Student: The target is an HTH merR-type domain-containing protein from Pediococcus ethanolidurans: MKIKDAAKLIGIPTETIYYYERAGIIPKVGRDKSGYRDYQTSDLNWLFMVKRFRQTGFSVASIKRFTDMLVSPEDHREEEKQFLNNQLAEVDQKIIALQESKAMLKYKIETFDYHLGLANDKEHPTPEKMWENPNFNLD

The starting binder is a nanobody: QVQLAESGGGLVQPGGSLRLSCSASGGIFDRLRLGWYRQAPGKQRELVASIYNNGGVKTNYADSVKGRFTISRDNVEKRVYLEMNNLKPEDTAVYYCNARVLFWDYWGQGTQVTVSS

Folding the sequences together gives this model.
């Protein structure tokens, strides 16, 4: 398929796709008889992987290093696996932190009207120690 | 799904030649990093030769086979070849075709090459 169709399918602007190829973030794309880039399934898989890595906070420099290992004629399989494991561990930590934040927000929303009602009362309850709540501390 | 099938192995005398062939199916041949690995009894599998196209054709050879072995590919027939010349007893091994795309590896079942007087 042509670059406009690849951009629409994967959800990456055409100028960004050109940059990724030029900078070696993805391998060079094959061309048709007329000299136009012809994106095949492997090219689309590369673009999709790059899109997901960028969305999870991977730098373009890190992705380029990973691509260089994958397209090397030398065997870098153990280094590639270590790169992926390290990045997965970073993503898992972000998921845990977001789950803790969600639990705290949900608690504050659920108790909002109760705490507002206590503001009109002569007695105030002792503030809770939120850092001791197991729902806000999932590790 | 990529499927690989090797052929061309056999018994040959020292100084002889063989041509290994590997067919690839699964519709992504042009983007595969293709290679030949070998494994002798009691040894680890080692890279023999590889070929990849990224803005030009790039090849790599193990030092032990440089000048004797040539890797090539035919994109029309979807085949990769290993031309083995001036064979030595040390080249005796099971030869495996390998294909790689992104982080997926595909292997053939292997073909035996035996170099013996």
């Amino acid at each position: 398929m042509k670059i406009k169709d690849a951009a629409k399918l994967i959800g990456i602007p055409t100028e960004t796709i050109y940059y990724y190829e030029r900078a070696g973030i993805i391998p060079k794309v094959g061309r048709d008889k007329s000299g136009y880039r012809d994106y095949q399934t492997s090219d689309l898989n590369w673009l999709f992987m790059v899109k997901r890595f960028r969305q999870t906070g991977f730098s373009v420099a890190s992705i380029k290093r990973f691509t260089d290992m994958l397209v090397s004629p030398e065997d870098h399989r153990e280094e590639e696996k270590q790169f992926l494991n390290n990045q997965l561990a970073e993503v898992d930590q972000k998921i845990i932190a977001l789950q803790e934040s969600k639990a705290m927000l949900k608690y504050k929303i659920e108790t909002f009207d109760y705490h507002l009602g206590l503001a009109n009362d002569k007695e105030h309850p002792t503030p809770e120690k939120m850092w001791e709540n197991p729902n806000f501390n999932l590790d | 799904q990529v499927q690989l099938a090797e052929s061309g192995g056999g018994l040959v005398q020292p100084g002889g030649s063989l041509r290994l062939s590997c067919s690839a199916s699964g519709g992504i041949f042009d983007r595969l990093r293709l290679g030949w690995y070998r494994q002798a009894p009691g040894k680890q599998r080692e890279l023999v030769a590889s070929i990849y196209n990224n803005g030009g054709v790039k090849t790599n050879y193990a030092d032990s086979v440089k000048g004797r072995f040539t890797i090539s590919r035919d994109n029309v027939e979807k085949r990769v070849y290993l031309e083995m010349n001036n064979l030595k007893p040390e080249d005796t091994a099971v030869y495996y075709c390998n294909a790689r795309v992104l982080f997926w590896d595909y292997w053939g079942q292997g073909t035996q090459v035996t170099v013996s007087s």

Where do they meet?

Tutor: The target site includes a loop around Lys28, a stretch from Asp38 to Met49, and a helix-and-loop region from Phe66 to Leu84. Numbering is sequential along each chain, with no antibody scheme. All structures and binding effects here are computed by a model rather than measured.

Student: Take the starting binder as the reference, to be replaced whenever a mutant beats it. How do you rate p.Arg33Gly + p.Asn98Pro?

Tutor: Harmful, the prediction says. Binder Arg33, in CDR1, hydrogen-bonds to the backbone of target Ser72 and Pro73, while binder Asn98, in CDR3, grazes target Arg77. Glycine removes a side chain and proline restricts the backbone, but the mutant cannot be placed reliably, so the cause is uncertain.

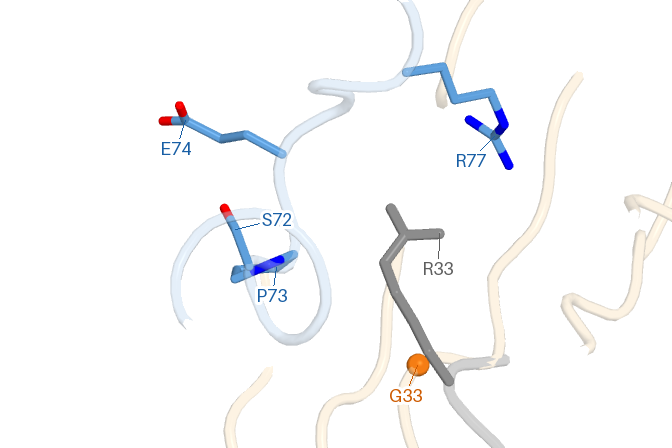
p.Arg33Gly overlaid on the reference pose, with old side chains gray, new ones orange, and target Ser72, Pro73, Glu74 and Arg77 blue. The close-ups each come from a single predicted structure, whose polar contacts are dashed; a bond that most other predictions lack is treated as absent in the text.

Student: Is the binder improved by p.Arg100Lys + p.Leu102Phe?

Tutor: It appears not; predicted binding worsens. In the binder's CDR3, Arg100 forms a salt bridge with target Glu80, and Leu102 rests against target Asn45, Trp46 and Met49. Lysine keeps the charge, while phenylalanine may be too bulky, though there is no dependable pose to check.

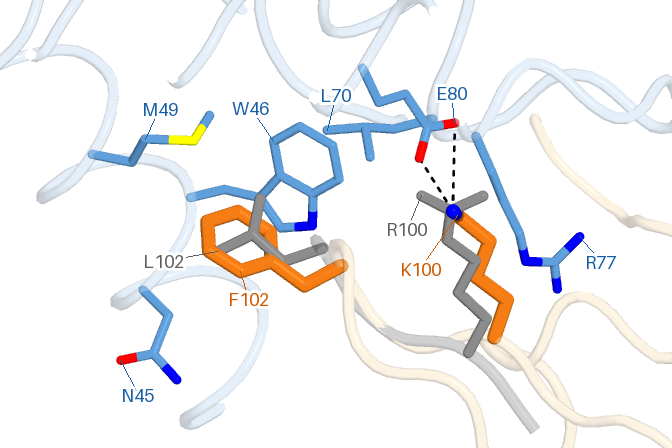
p.Arg100Lys + p.Leu102Phe with target Asn45, Trp46, Met49, Arg77 and Glu80.

Student: Does p.Arg33Phe + p.Asp105Ser hurt binding?

Tutor: Yes, it is predicted to. The mutant's placement is unclear, but phenylalanine cannot make binder Arg33's side-chain hydrogen bonds, and serine lacks the charge that pairs binder Asp105 with target Arg77. Either loss could matter.

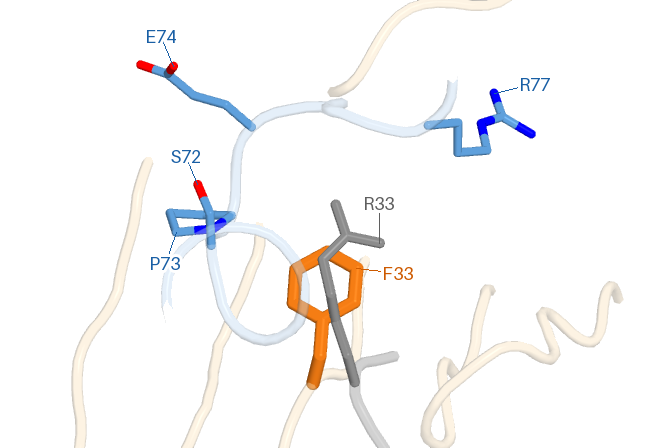
p.Arg33Phe with target Ser72, Pro73, Glu74 and Arg77.

Student: If p.Arg31Tyr + p.Arg100Tyr were the only difference from the reference, would binding remain the same?

Tutor: No, it would be expected to decrease. Binder Arg31 and Arg100 form salt bridges with target Asp43 and Glu80, respectively. Neutral tyrosines cannot replace those, a plausible cost, although the new contacts are unresolved.

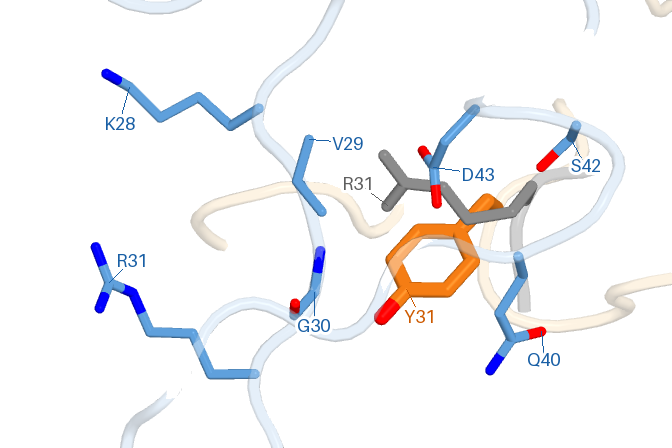
p.Arg31Tyr overlaid on the reference pose, with target Gln40, Ser42 and Asp43.

Student: How do you rate p.Ile28Asp + p.Leu32Phe?

Tutor: Highly beneficial, by prediction. Binder Ile28 has no lasting contact, whereas Asp28 lies against target Gln40 and Ser42 and hydrogen-bonds to Ser42's side chain and backbone. A carboxylate suits such donors near the start of a helix. Binder position 32 makes no steady contact as either residue, but could help shape CDR1, so the credit cannot be divided. This mutant becomes the reference.

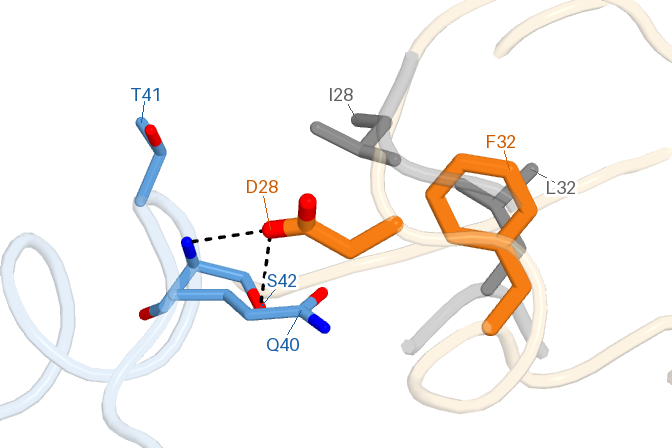
p.Ile28Asp + p.Leu32Phe with target Gln40, Thr41 and Ser42.

Student: Is the binder improved by p.Asp28Ser + p.Asn54Lys?

Tutor: It appears not; modelled binding is far worse. Serine removes the carboxylate that binder Asp28 offers target Ser42. In CDR2, binder Asn54 touches target Pro27 and Lys28 and bonds to the latter's backbone, so a lysine here might meet repulsion. Without a trustworthy pose, both explanations are tentative.

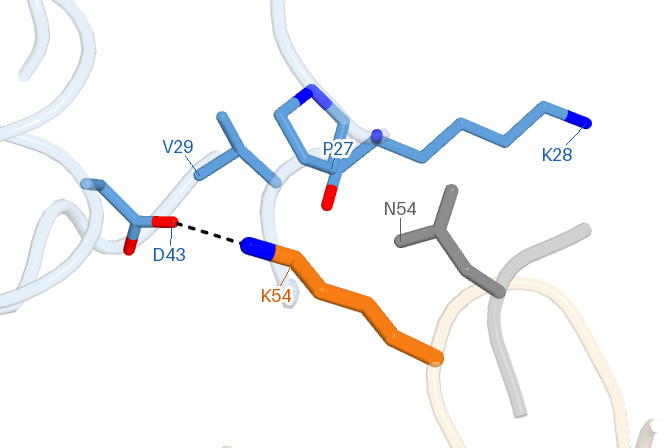
p.Asn54Lys with target Pro27, Lys28, Val29 and Asp43.

Student: Does p.Arg33Tyr + p.Leu102Asp hurt binding?

Tutor: Yes, severely in the model. Binder Tyr33 leans on target Val71, replacing arginine's bonds to the backbone of target Ser72 and Glu74. Binder Asp102 meets target Ser42 instead of Asn45, Trp46 and Met49, perhaps because a charge suits that largely hydrophobic patch poorly. Binder Tyr52 and Phe103 gain contact with target Pro73 and Asn45, respectively, but binder Asp28 loses its hold on target Ser42.

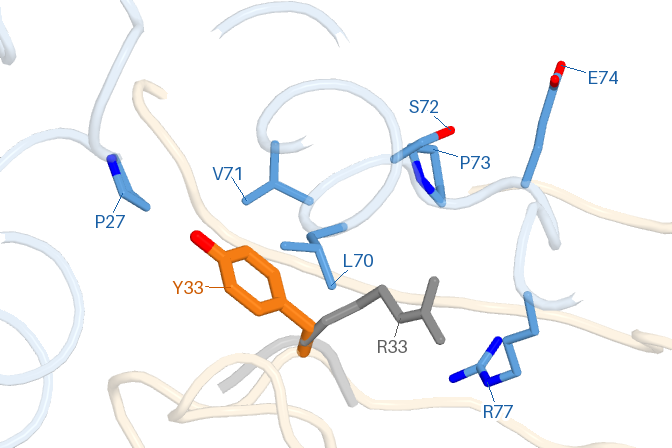
p.Arg33Tyr with target Val71, Ser72, Glu74 and Arg77.

Student: With only p.Arg31His + p.Ser50Ile changed, would binding remain the same?

Tutor: No, it is predicted to fall sharply. In the reference, binder Arg31 pairs with target Asp43, lies along Gln40 and Ser42, and bonds to the Asp38 backbone. Binder Ser50 bonds to the backbone of target Pro73. Histidine is shorter and mostly neutral, and isoleucine has no hydroxyl, so both anchors may suffer, though the mutant's position is uncertain.

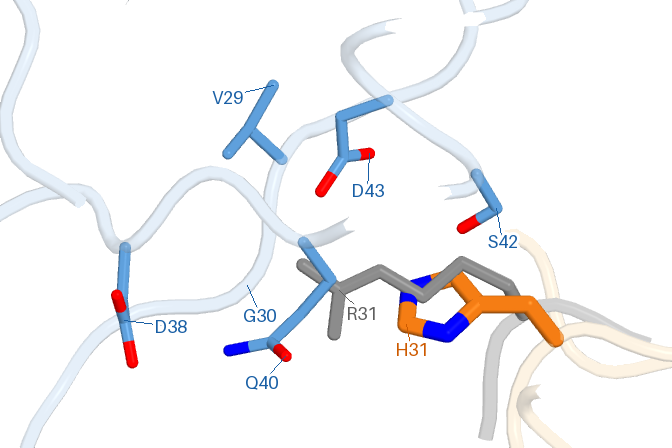
p.Arg31His with target Asp38, Gln40, Ser42 and Asp43.

Student: How do you rate p.Val101Thr + p.Phe103Leu?

Tutor: Very harmful, according to the model. Binder Phe103 nestles against target Met49, Phe66 and Leu84, whereas Leu103 only brushes target Asn45. Binder position 101 stays peripheral, trading faint contact with target Ser42 and Trp46 for Leu70. Leaving the hydrophobic patch seems the likelier cost, and new packing between binder Arg31 and target Asp43 does not compensate.

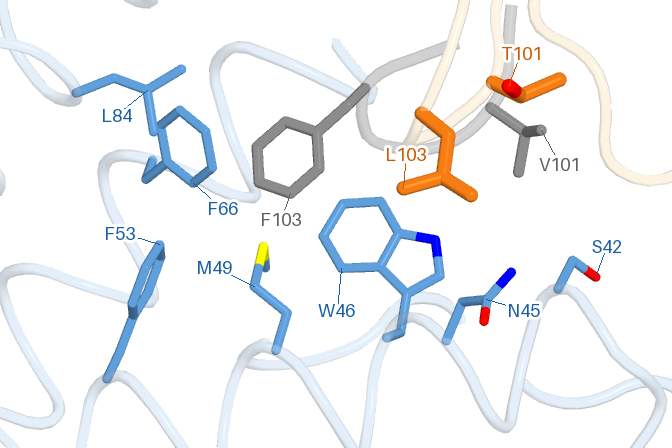
p.Val101Thr + p.Phe103Leu with target Asn45, Trp46, Met49, Phe66 and Leu84.

Student: Is the binder improved by p.Asp30Ser + p.Arg100Lys?

Tutor: It appears not; predicted binding is about the same. Binder position 30 loses only a glancing contact with target Gln40. Binder Lys100 keeps the salt bridge to target Glu80 and still lies against target Arg77, without arginine's close approach of like charges. Lysine thus seems tolerated, which casts suspicion on p.Leu102Phe in the earlier pairing, albeit on a different reference. Neither edit is kept.

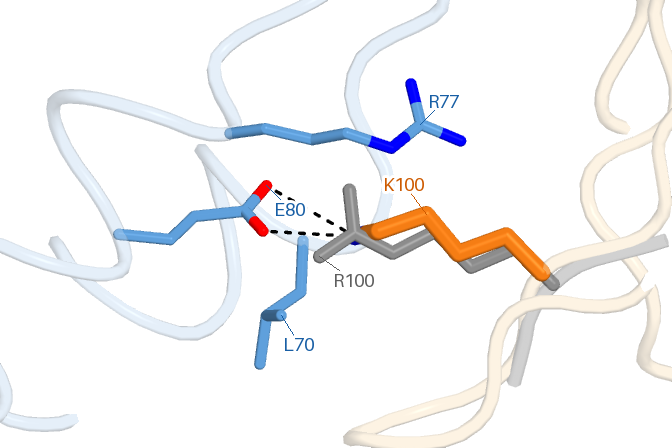
p.Arg100Lys with target Leu70, Arg77 and Glu80.

Student: Does p.Arg33Lys + p.Asn54Met hurt binding?

Tutor: No, it is predicted to help greatly. Binder Arg33 bonds to the backbone of target Ser72 and Glu74, but sits near the positive target Arg77. Lys33 bonds to the backbone of target Leu70 and Ser72 and rests on Ser72, plausibly easing repulsion while still serving carbonyls. Binder Met54 stays against target Lys28, giving up the backbone bond and the contact with target Pro27. Both edits enter the reference, their separate effects unknown.

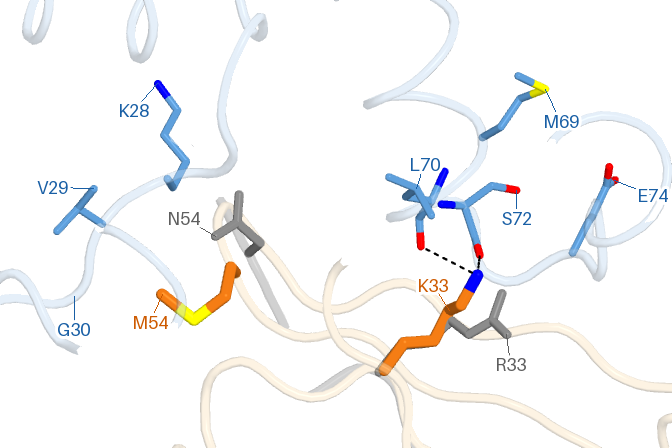
p.Arg33Lys + p.Asn54Met with target Lys28, Leu70, Ser72 and Glu74.

Student: If p.Arg31Pro + p.Ser50Thr were the only difference, would binding remain the same?

Tutor: No, a large decrease is expected. Binder Pro31 keeps none of arginine's contacts, and binder Thr50 merely skims target Pro73, without serine's hydrogen bond. The pose shifts: binder Asp28 lets go of target Gln40 and Ser42, while binder Asp30 reaches target Ser42 and binder Phe32 meets target Trp46 and Leu70. Proline may be reshaping CDR1 as well as removing a charge.

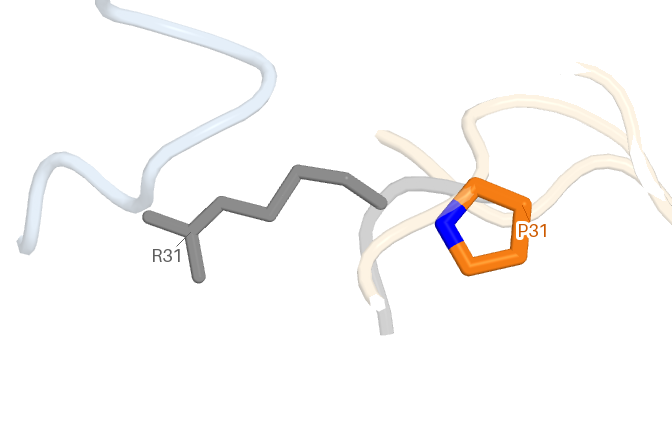
p.Arg31Pro, with the reference binder overlaid on the new pose and no target residue near enough to draw.

Student: How do you rate p.Arg31His + p.Phe103Met?

Tutor: Strongly harmful, as computed. Binder His31 still touches target Gln40 and Ser42 and hydrogen-bonds to Asp43, but the salt bridge and the bond to target Asp38 are gone. Binder Met103 keeps target Met49 and Phe66 while exchanging Leu84 for Leu70. Binder Met54 and Trp104 also lose target Lys28 and Asn45, respectively. Touching similar residues apparently cannot stand in for charge and shape.

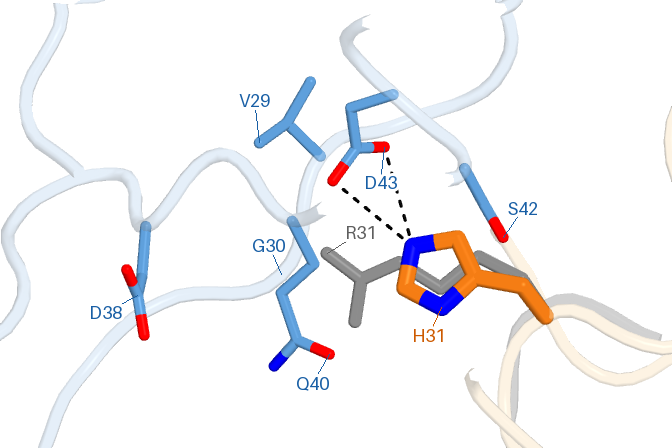
p.Arg31His beside target Asp38, Gln40, Ser42 and Asp43.

Student: Is the binder improved by p.Lys33Arg + p.Met54Gly?

Tutor: It appears not; computed binding drops steeply. Binder Arg33 bonds to the backbone of target Ser72 and Pro73, losing Leu70, and is again close to target Arg77. Binder Gly54 has no side chain to lay against target Lys28. Repulsion and lost packing could both contribute.

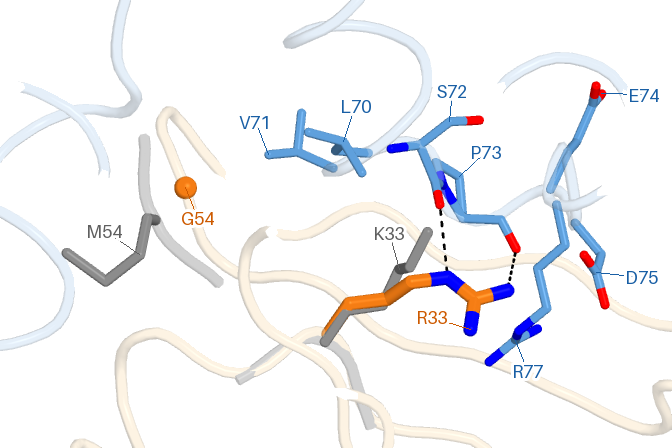
p.Lys33Arg + p.Met54Gly with target Leu70, Ser72, Pro73 and Arg77.

Student: Does p.Ser50Ala + p.Phe103Gly hurt binding?

Tutor: Yes, the predicted loss is large. Binder Ala50 still touches target Pro73 but lacks the hydroxyl that bonds to its backbone. Binder Gly103 only grazes target Leu70, leaving Met49, Phe66 and Leu84 without the ring, and binder Trp104 loses target Asn45. Both polar and hydrophobic losses may count.

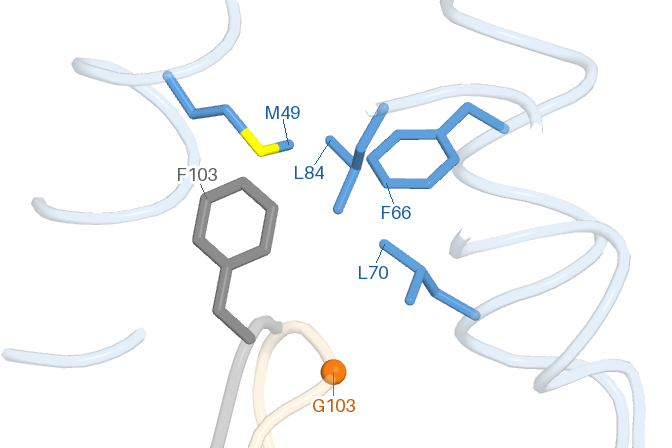
p.Phe103Gly with target Met49, Phe66, Leu70 and Leu84.

Student: With only p.Lys33Arg + p.Phe103Tyr changed, would binding remain the same?

Tutor: No, the model has it decreasing greatly. Binder Arg33 keeps the backbone bond to target Ser72, loses the one to Leu70 and approaches target Arg77. Binder Tyr103 contacts target Met49, Phe66 and Leu70 but not Leu84, and binder Trp104 parts from target Asn45. The added hydroxyl may fit the nonpolar patch poorly, though arginine could account for the drop.

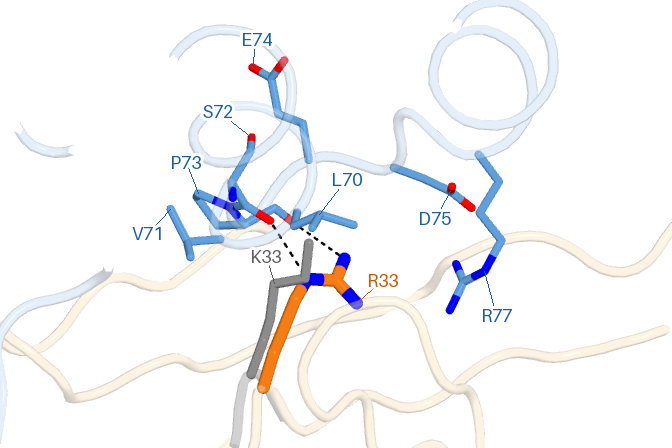
p.Lys33Arg with target Leu70, Ser72 and Arg77.

Student: How do you rate p.Arg31Leu + p.Lys33Arg?

Tutor: Very harmful, the prediction suggests. Leucine at binder position 31 cannot pair with target Asp43, and binder Arg33 may revive the repulsion from target Arg77. No reliable arrangement emerges, so this is inference from chemistry.

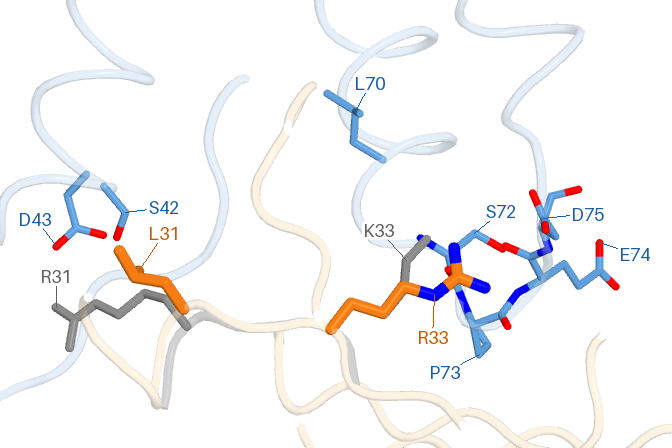
p.Arg31Leu + p.Lys33Arg overlaid on the reference pose, with target Ser42, Asp43, Leu70 and Ser72.

Student: Which design comes out best?

Tutor: The one carrying p.Ile28Asp + p.Leu32Phe + p.Arg33Lys + p.Asn54Met. It is predicted to bind far better than the start, with a confidently modelled interface. Its sequence is: QVQLAESGGGLVQPGGSLRLSCSASGGDFDRFKLGWYRQAPGKQRELVASIYNMGGVKTNYADSVKGRFTISRDNVEKRVYLEMNNLKPEDTAVYYCNARVLFWDYWGQGTQVTVSS

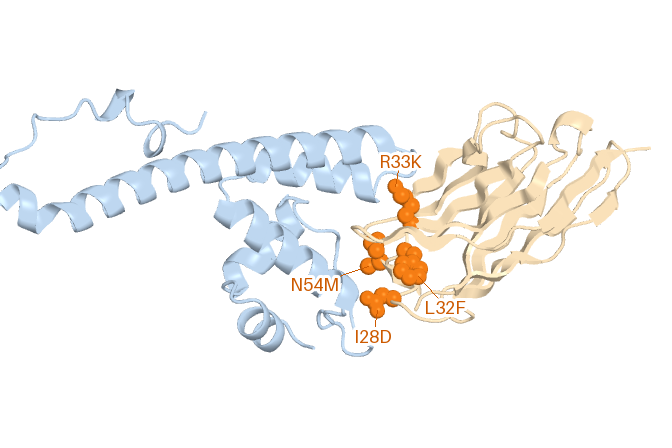
The whole final complex, target pale blue and binder pale orange, with side chains that differ from the start as orange spheres.

Student: What does this target want from a binder?

Tutor: In the binder's CDR1, the predictions favor well-placed polar groups: Asp28 to bond with target Thr41 and Ser42, Arg31 to reach target Asp43 and the Asp38 backbone, and Lys33 for the backbone of target Leu70 and Ser72. Binder Phe32 and Met54 accompany those gains and are worth keeping.

In CDR3, they favor hydrophobic side chains of a particular shape: binder Leu102 against target Trp46 and Met49, and binder Phe103 against target Met49, Phe66 and Leu84. Around these, the favored binder has a small hydroxyl at position 50 for target Pro73, arginine or lysine at 100 for target Glu80, and an acid at 105 for target Arg77.

Because the edits come in pairs, single-position lessons remain inferences. Still, the predictions argue against replacing binder Arg31, Ser50 or Phe103, putting a ring or an acid at 102, or returning arginine to 33, beside the target's own Arg77.